A phenylalanine near the amino terminus of the target stands out in this site: it is a greasy aromatic patch on a helical surface crowded with lysines. The target is a heavy metal-associated domain-containing protein from Eubacteriales, and the sequence used may be one domain of it. The binder is a nanobody. Structures and outcomes alike were computed, by predicting each complex and scoring its interface; nothing here was measured.

Target sequence: MGFKSKMVDKLIKFKVYKYVPGKVIIEMKCLKMISSKHRNYEIFLQRAIMKLKGVTKIEFDLYKGYATINYDENKQNKENIIKWIGSVKSIGIDNLDLIRSYGDKNLDYVVEVIEKKLDKESKKYMLK

Starting binder sequence: QVQLVESGGGSVQAGGSLRLSCAASGRISGISIFAWFRQAPGKERENVAVIAWEVDETYYAESVKGRFTISRDNAKNTVYLQMNSLKPEDTAVYYCAAMYFNLSDDLGPSSFDYWGQGTQVTVSS

The predicted pose of the binder on its target:
């Protein structure tokens, strides 16, 4: 396993930093790696997380590496939000070649492909 | 822009030690990988050691493993290269380099976005 692969494995880990009812803060070191060349990825990540029913707001602190997620407790719970973030990560990893090949050239195309996959996956995390 | 300034070069006898420093300044947010390269007269610039800025990962060229140590002080925005058991073949201009993260496996010179001016290391027999 090469240097960059080992680096990625450590960067994509995330954990709950803080939780109160209706709000969860996730620490993700990979957010700190978003450069001025890739700021559009922040918008895409926000849209991806917002696809989960019940999530009402998402904010990033790229300096600290935090994602703050607000949600309606009548429509979603913390456990499903954490699993959803894991699914968003997995879908991104499974499509790294697409992101690398077209992310700078045509972000709208990458978003269209990945968002169809996210829409399908998000249905698994509906409260019943 | 990012500026990289090397220091700590000089002359030493074989078997000796030197410590190089690389101070980074400017818009360093998002820089994720730092490296030391070297270039001897008549040779191509080669990767010596690499360090990740936010996680504990390093890489060393085979020719320097066990003798050189790359390290960082994030509070000072500084990267170091501790060079022990120096040999005459370590004689070169040493360069600090930095890059934004990308998914390429390449750690060659063309992958790096910013470079220092270089510092001379001379190891006499």
């Amino acid at each position: 396993m090469g240097f960059k692969s080992k680096m990625v494995d450590k960067l994509i880990k995330f954990k709950v930093y803080k939780y109160v009812p209706g709000k969860v803060i996730i620490e993700m070191k990979c957010l700190k790696m978003i450069s001025s060349k890739h700021r559009n990825y922040e918008i895409f990540l926000q849209r991806a997380i917002m696809k989960l029913k019940g999530v009402t707001k998402i904010e990033f602190d790229l300096y600290k590496g935090y994602a703050t997620i607000n949600y309606d407790e009548n429509k979603q719970n913390k456990e499903n939000i954490i699993k959803w973030i894991g699914s968003v990560k997995s879908i991104g990893i499974d499509n790294l070649d697409l992101i690398r090949s077209y992310g700078d050239k045509n972000l709208d195309y990458v978003v269209e492909v990945i968002e169809k996959k996210l829409d399908k996956e998000s249905k698994k995390y509906m409260l019943k | 822009q990012v500026q990289l300034v090397e220091s700590g070069g000089g002359s030493v006898q074989a078997g000796g030690s030197l410590r190089l420093s690389c101070a980074a300044s400017g818009r360093i947010s998002g820089i994720s990988i730092f490296a030391w390269f070297r270039q001897a007269p008549g040779k191509e610039r080669e990767n010596v050691a690499v360090i990740a800025w936010e996680v504990d990962e390093t890489y060393y060229a085979e020719s320097v493993k066990g003798r050189f140590t790359i390290s960082r002080d994030n509070a000072k925005n500084t990267v170091y290269l501790q060079m022990n058991s120096l040999k005459p073949e370590d004689t070169a201009v040493y360069y600090c380099a930095a890059m934004y993260f990308n998914l390429s496996d390449d750690l060659g010179p063309s992958s790096f976005d910013y470079w220092g001016q270089g510092t001379q290391v001379t190891v006499s027999s």

Residues are numbered sequentially along each chain as shown, not by an antibody scheme. In the starting model, the binder's Ile33, Val50, Ala52, Glu57, Tyr59 and Leu107 surrounded the target's Phe3. Glu54 and Glu57 formed salt bridges with the target's Lys32 and Lys10, Val55 and Phe101 covered nonpolar helix residues, and Asn102 and Ser104 hydrogen-bonded to the target's Lys4. Each design below changed the best design so far, which at first was this starting binder.

The first design carried two edits, aspartate in place of Glu57 in CDR2 and aspartate in place of Ser104 in CDR3. Predicted affinity decreased sharply, and neither edit was kept. Glu57 had rested on the target's Phe3, Lys6 and Lys10 and paired its charge with Lys10, while the backbone of Ser104 had hydrogen-bonded to Lys4. Neither aspartate could be placed reliably. Aspartate keeps the negative charge but is shorter than glutamate, so it may have reached Lys10 less well; the share of each edit is unknown.

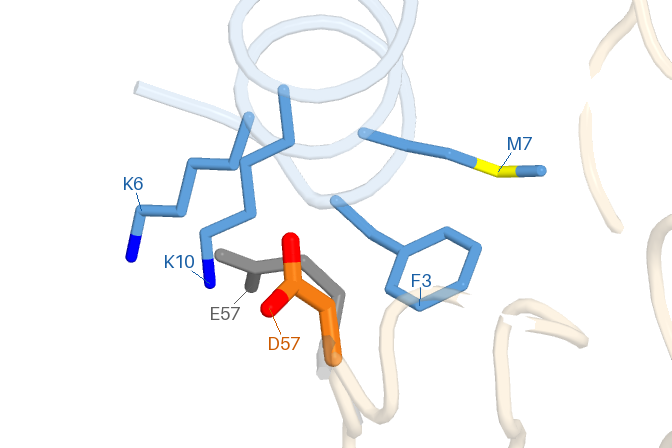
Aspartate in place of Glu57, laid onto the earlier design's pose, near the target's Phe3, Lys6, Met7 and Lys10; the old side chain is gray, the new one orange and the target's residues blue. The close-ups each come from a single predicted structure, whose polar contacts are dashed; a bond that most other predictions lack is treated as absent in the text.

The second design put arginine in place of Glu54 in CDR2 and isoleucine in place of Asp113 late in CDR3. It was expected to reduce affinity by a large margin, so the starting binder remained the best design so far. Glu54 had lain against the target's Lys32 and Met33, with a salt bridge to Lys32, and Asp113 had made slight contact with Lys37. The new side chains had no dependable position. Both edits removed a negative charge near lysines, and arginine added a positive one, which probably brought repulsion.

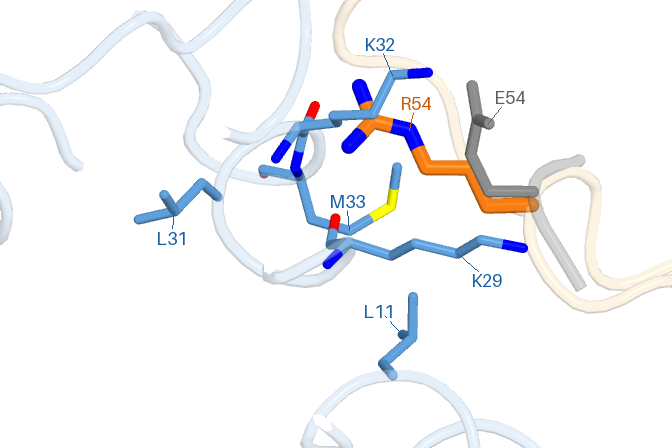
Arginine in place of Glu54, laid onto the earlier design's pose, near the target's Leu11, Lys29, Leu31, Lys32 and Met33.

Next came phenylalanine in place of Gly30 and arginine in place of Ser32, both in CDR1. This design underperformed the best design so far in silico, by a plain margin, and was set aside. Gly30 had only grazed the target's Lys32 and Met33, and Ser32 had sat against Met33. The model gave no trustworthy placement for either replacement. Both are much bulkier than the residues they replaced, and the arginine is also positively charged beside a lysine, so crowding or repulsion may have contributed.

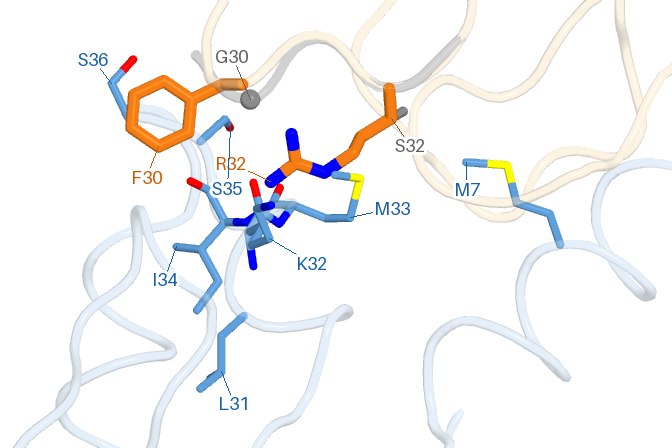
Arginine in place of Ser32 and phenylalanine in place of Gly30, laid onto the earlier design's pose, near the target's Met7, Leu31, Lys32, Met33, Ile34, Ser35 and Ser36.

Another design made two neighboring edits in CDR3, glutamate in place of Asp106 and glutamine in place of Leu107. It was predicted to diminish binding severely, and the best design so far did not change. Asp106 had touched the target's Lys4 only lightly, whereas Leu107 had covered part of Phe3. The positions of the new side chains were too uncertain to read. Glutamine is polar where leucine is greasy, so a poorer match to Phe3 is a reasonable inference, though glutamate was changed in alongside it.

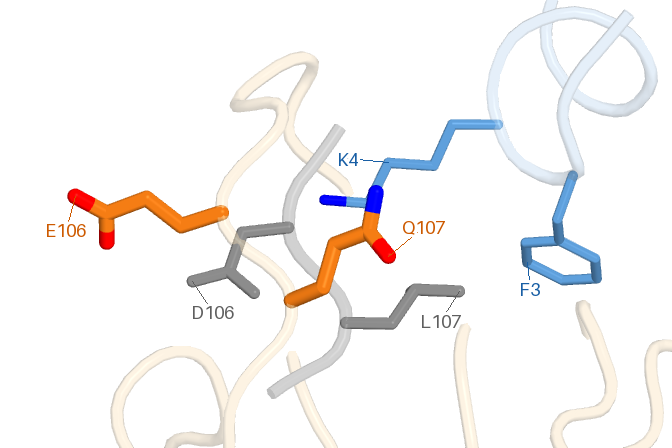
Glutamine in place of Leu107 and glutamate in place of Asp106, laid onto the earlier design's pose, near the target's Phe3 and Lys4.

Three edits were then combined: leucine in place of Ile33 in CDR1, with serine in place of Ala52 and aspartate in place of Glu57 in CDR2. Predicted affinity decreased by a wide margin, and none of the three was retained. Ile33 had contacted the target's Phe3, Lys4 and Met7, Ala52 had contacted Phe3 and Met7, and Glu57 had held its salt bridge to Lys10. None of the replacements settled into a reliable pose. The shorter acid at position 57 may again have been a poor substitute, but the trio cannot be separated.

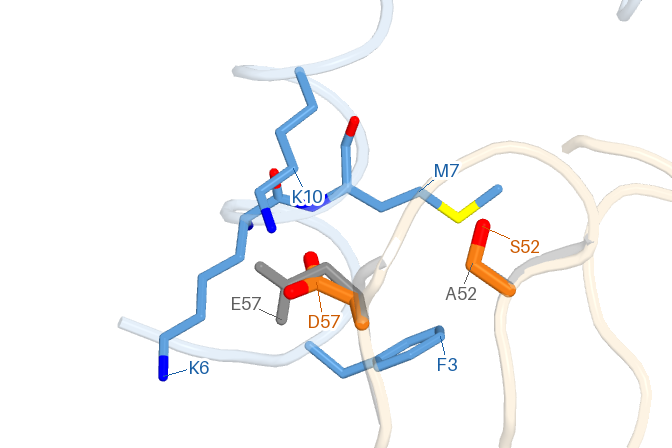
Aspartate in place of Glu57 and serine in place of Ala52, laid onto the earlier design's pose, near the target's Phe3, Lys6, Met7 and Lys10.

A single edit followed, phenylalanine in place of Arg27 in CDR1. This design outperformed the starting binder in silico and became the best design so far, so Phe27 was carried forward. The contacts do not explain the gain. Neither Arg27 nor Phe27 held a steady contact with the target, and elsewhere the binder's Ala52 lost its contact with the target's Phe3. Because the edit stood alone, the predicted improvement does belong to it.

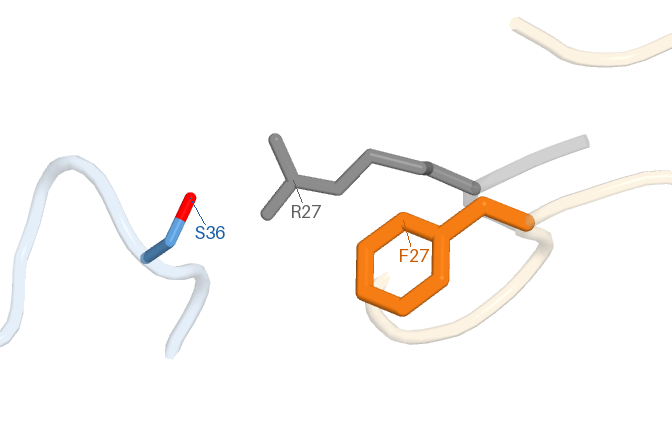
Phenylalanine in place of Arg27, near the target's Ser36.

With Phe27 in place, the next design had asparagine in place of Val55 in CDR2 and glutamine in place of Leu103 in CDR3. It was expected to reduce affinity greatly and was not adopted. Val55 had nestled among the target's Met7, Lys10 and Leu11; Leu103 had lain along Arg100, with its own backbone hydrogen-bonded to that residue. Neither new side chain was confidently positioned. Both edits exchanged a nonpolar side chain for a polar amide, which probably suited these partly greasy surroundings less well.

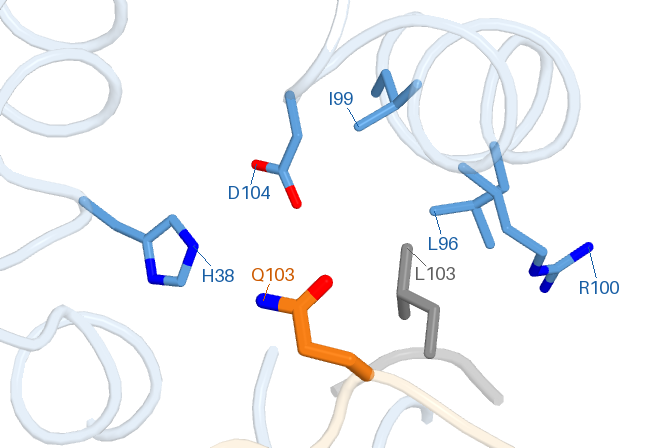
Glutamine in place of Leu103, laid onto the earlier design's pose, near the target's His38, Leu96, Ile99, Arg100 and Asp104.

The design after that combined tyrosine in place of Val50 in CDR2 with glutamine in place of Leu103 and tryptophan in place of Ser104 in CDR3. Binding was predicted to be much weaker, leaving the Phe27 design as the reference. Val50 had met the target's Phe3, Leu103 had engaged Arg100, and the backbone of Ser104 had bonded to Lys4. No replacement was placed with confidence. Tyrosine and tryptophan are far larger than valine and serine, so crowding is plausible, but no single edit can be blamed.

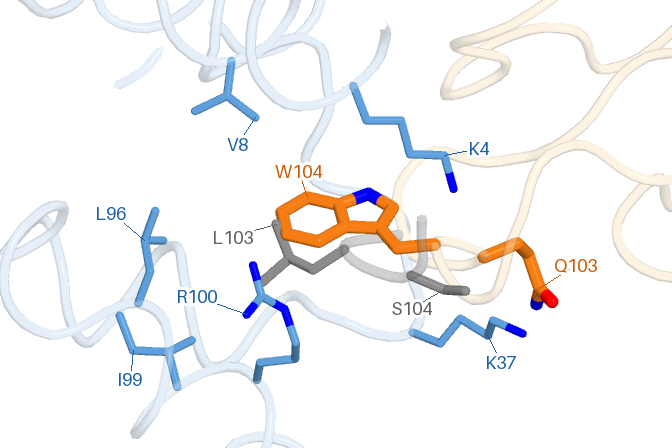
Tryptophan in place of Ser104 and glutamine in place of Leu103, laid onto the earlier design's pose, near the target's Lys4, Val8, Lys37, Leu96, Ile99 and Arg100.

Threonine in place of Ile51 in CDR2 and leucine in place of Ser104 in CDR3 made up the following design. In silico it underperformed the best design so far by a large margin, and both edits were dropped. Ile51 had only skimmed the target's Phe3, while Ser104 had supplied its backbone hydrogen bond to Lys4. The model could not settle either new residue. Leucine is bulkier than serine and cannot hydrogen-bond through its side chain, which may have made it a poor neighbor for a lysine.

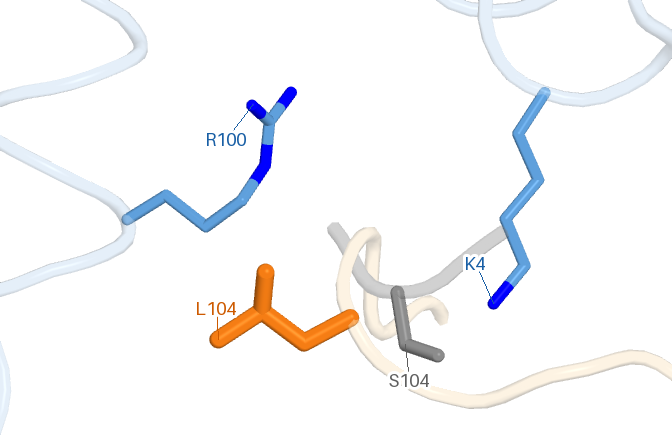
Leucine in place of Ser104, laid onto the earlier design's pose, near the target's Lys4 and Arg100.

Two conservative edits came next, leucine in place of Ile33 in CDR1 and valine in place of Leu103 in CDR3. Predicted affinity was essentially unchanged, and the best design so far stayed as it was. Leu33 kept the contacts with the target's Phe3 and Met7 but gave up Lys4. Val103 kept both its packing and its backbone hydrogen bond at Arg100. Glu57 gained contacts with Met7 and Lys10, while Leu107 lost Phe3. Swapping one nonpolar side chain for another probably preserved most of the local character.

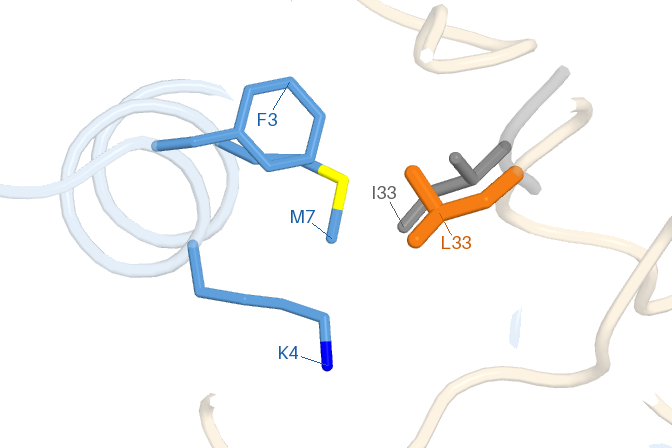
Leucine in place of Ile33, near the target's Phe3, Lys4 and Met7.

Another design placed alanine at two adjacent CDR1 positions, in place of Ser32 and in place of Ile33. It was predicted to boost binding and became the best design so far, with both alanines joining Phe27. Ser32 had touched the target's Met33, whereas Ala32 met Met7; Ile33 had spanned Phe3, Lys4 and Met7, whereas Ala33 kept only Phe3. Ala52 regained Phe3 and Leu107 added Lys4, although Asn102 lost its backbone bond to Lys4. Smaller side chains may have allowed a better overall fit, but the pair was tested only together.

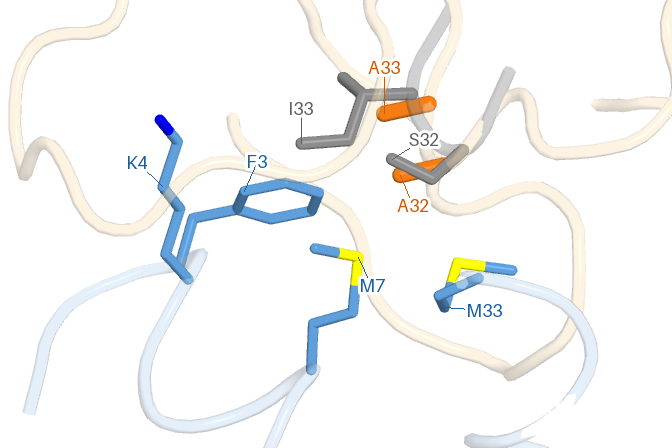
Alanine in place of Ile33 and alanine in place of Ser32, near the target's Phe3, Lys4, Met7 and Met33.

On that background, a design had arginine in place of Gly30 and tyrosine in place of Ile31 in CDR1, plus arginine in place of Tyr59 in CDR2. Predicted affinity decreased sharply, and the three edits were discarded. Arg30 gained contact with the target's Ser35, Tyr31 still only brushed Met33, and Arg59 stayed against Phe3 as Tyr59 had. Glu54 lost a backbone hydrogen bond to Lys29. The visible contacts changed little for so large a drop; two added positive charges near a lysine-rich surface may be part of the reason.

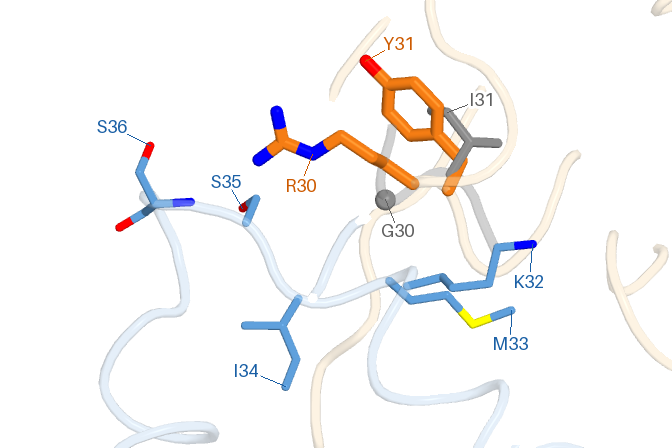
Arginine in place of Gly30 and tyrosine in place of Ile31, near the target's Lys32, Met33, Ile34, Ser35 and Ser36.

A further design returned arginine in place of Phe27 in CDR1 and put proline in place of Tyr100 and isoleucine in place of Phe101 in CDR3. This combination was expected to enhance affinity and became the best design so far, keeping Ala32 and Ala33. Arg27 now reached the backbone of the target's Lys32 with a side-chain hydrogen bond and lay against Tyr63. Pro100 contacted Ser35, where Tyr100 had held nothing steadily. Phe101 had covered Met7, Val8 and Met33; Ile101 covered Leu11 and Met33 and added a backbone-to-backbone hydrogen bond with Met33. Leu103 gained packing and a backbone bond at Tyr41, and Ser111 gained a hydrogen bond to Lys4. Some contacts from Ala52 and Glu54 were lost. The new hydrogen bonds may have outweighed them, but the credit cannot be divided among the edits.

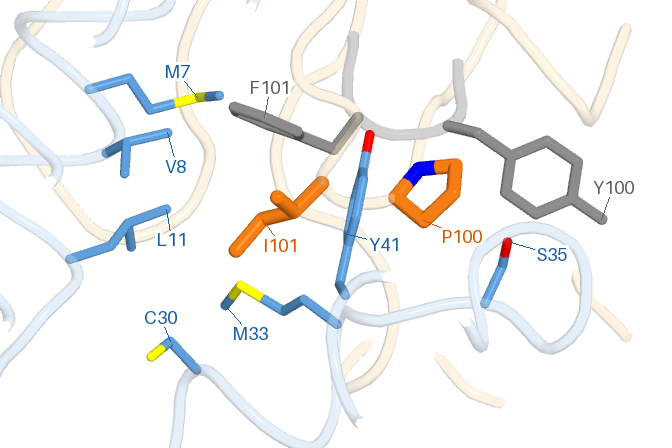
Isoleucine in place of Phe101 and proline in place of Tyr100, near the target's Met7, Val8, Leu11, Cys30, Met33, Ser35 and Tyr41.

The next design had serine in place of Ala32 in CDR1, with tyrosine in place of Ile101 and glutamate in place of Asp105 in CDR3. It was predicted to diminish binding greatly and was rejected. Ser32 kept the target's Met7, but Tyr101 exchanged Leu11, Met33 and the backbone bond for Val8. Glu105 gave up the salt bridge Asp105 had made with Arg100 and hydrogen-bonded to Ser5 instead. Arg27, Pro100 and Leu103 also lost contacts, although Glu54 regained its salt bridge to Lys32. Losing the charge pair at Arg100 may have hurt, among several simultaneous changes.

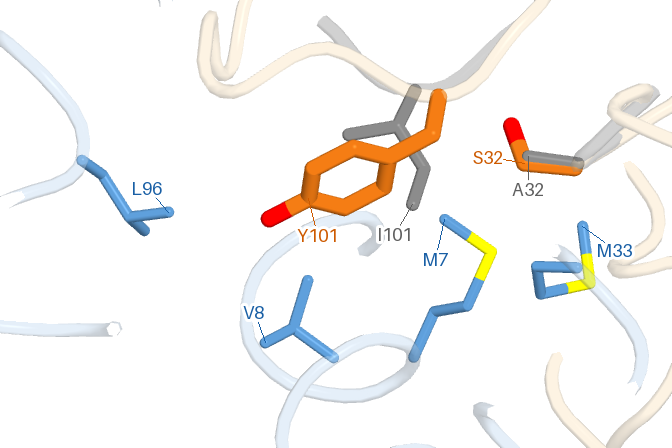
Tyrosine in place of Ile101 and serine in place of Ala32, with the old binder laid onto the new pose, near the target's Met7, Val8, Met33 and Leu96.

Three CDR3 edits followed: threonine in place of Ile101, isoleucine in place of Leu103 and glutamine in place of Leu107. Predicted affinity again decreased by a large margin, and the best design so far was untouched. Ile101 had covered the target's Leu11 and Met33, Leu103 had lain on Val8 and Tyr41, and Leu107 had rested on Phe3 and Lys4. None of the new side chains could be located reliably. Threonine and glutamine are more polar than the residues they replaced, which probably weakened the nonpolar contact.

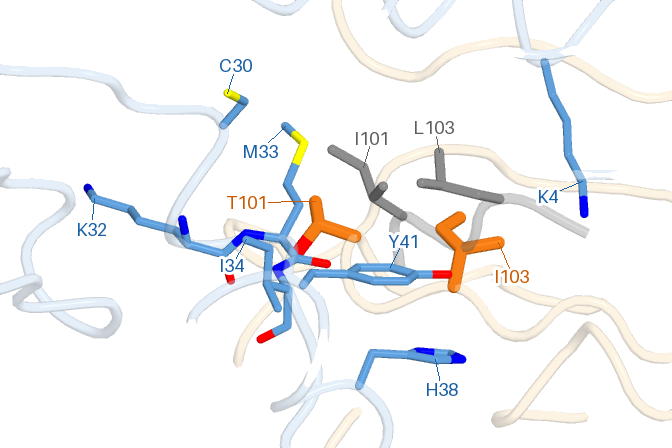
Isoleucine in place of Leu103 and threonine in place of Ile101, laid onto the earlier design's pose, near the target's Lys4, Cys30, Lys32, Met33, Ile34, His38 and Tyr41.

One design tested CDR1 alone, with glutamine in place of Ala32. It underperformed the best design so far in silico by a wide margin, so Ala32 stayed. Ala32 had rested on the target's Met7, and Gln32 had no reliable placement. Since nothing else was changed, the predicted loss belongs to this edit. Glutamine is both larger and more polar than alanine, and either property could have disturbed the contact with Met7.

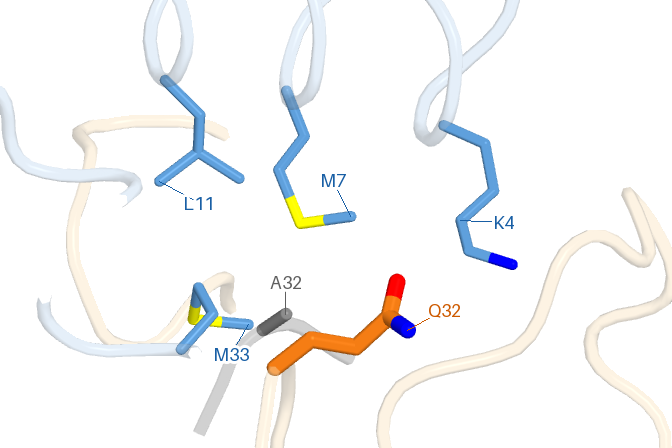
Glutamine in place of Ala32, laid onto the earlier design's pose, near the target's Lys4, Met7, Leu11 and Met33.

The overall best was therefore the design with Ala32, Ala33, Pro100 and Ile101, and with Arg27 as in the starting binder. Its predicted affinity was far higher than the starting binder's, though the modelled interface was only moderately confident.

Final binder sequence: QVQLVESGGGSVQAGGSLRLSCAASGRISGIAAFAWFRQAPGKERENVAVIAWEVDETYYAESVKGRFTISRDNAKNTVYLQMNSLKPEDTAVYYCAAMPINLSDDLGPSSFDYWGQGTQVTVSS

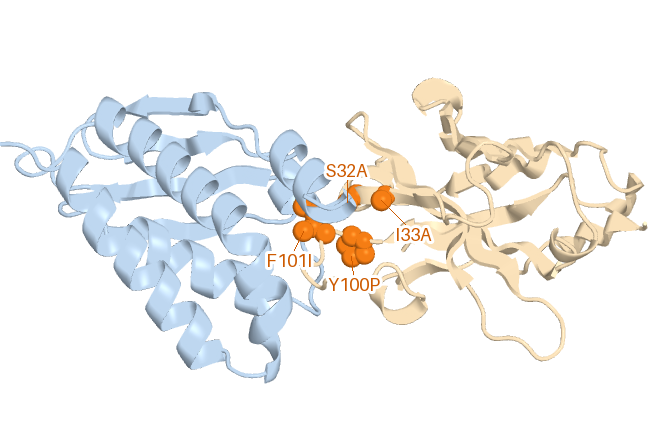
The whole final complex, with the target pale blue, the binder pale orange and the side chains that differ from the starting binder shown as orange spheres.

Taken together, the predictions favored a binder that matches both the grease and the charge of this surface. Around the target's Phe3 and Met7, they favored a small nonpolar residue at position 32, where glutamine alone was costly, and alanine at 33, though that gain came jointly with Ala32. Val50, Val55 and Tyr59 supported the same region; their replacements all accompanied large predicted losses, but never alone. Leu107 also belonged there, and glutamine failed to replace it in two combinations.

Toward the target's Leu11, Met33 and Tyr41, isoleucine at 101 and leucine at 103 were favored. Tyrosine and threonine at 101 and glutamine at 103 appeared only in much weaker combinations, while valine at 103 was tolerated in one pair. Around the lysines and Arg100, the predictions favored keeping acids: Glu57 at full length for Lys10, Asp105 for Arg100 and Asp113 for Lys37. Glu54 is less certain, since its contact with Lys32 was lost in an improved design. Ser104 was best left alone near Lys4, as aspartate, tryptophan and leucine all coincided with large losses.

Position 27 depended on context: phenylalanine helped in the starting background, yet arginine returned within a better combination. What the predictions advise against is added positive charge facing the lysines, bulk at Gly30 or position 32, and polar side chains where the target is greasy.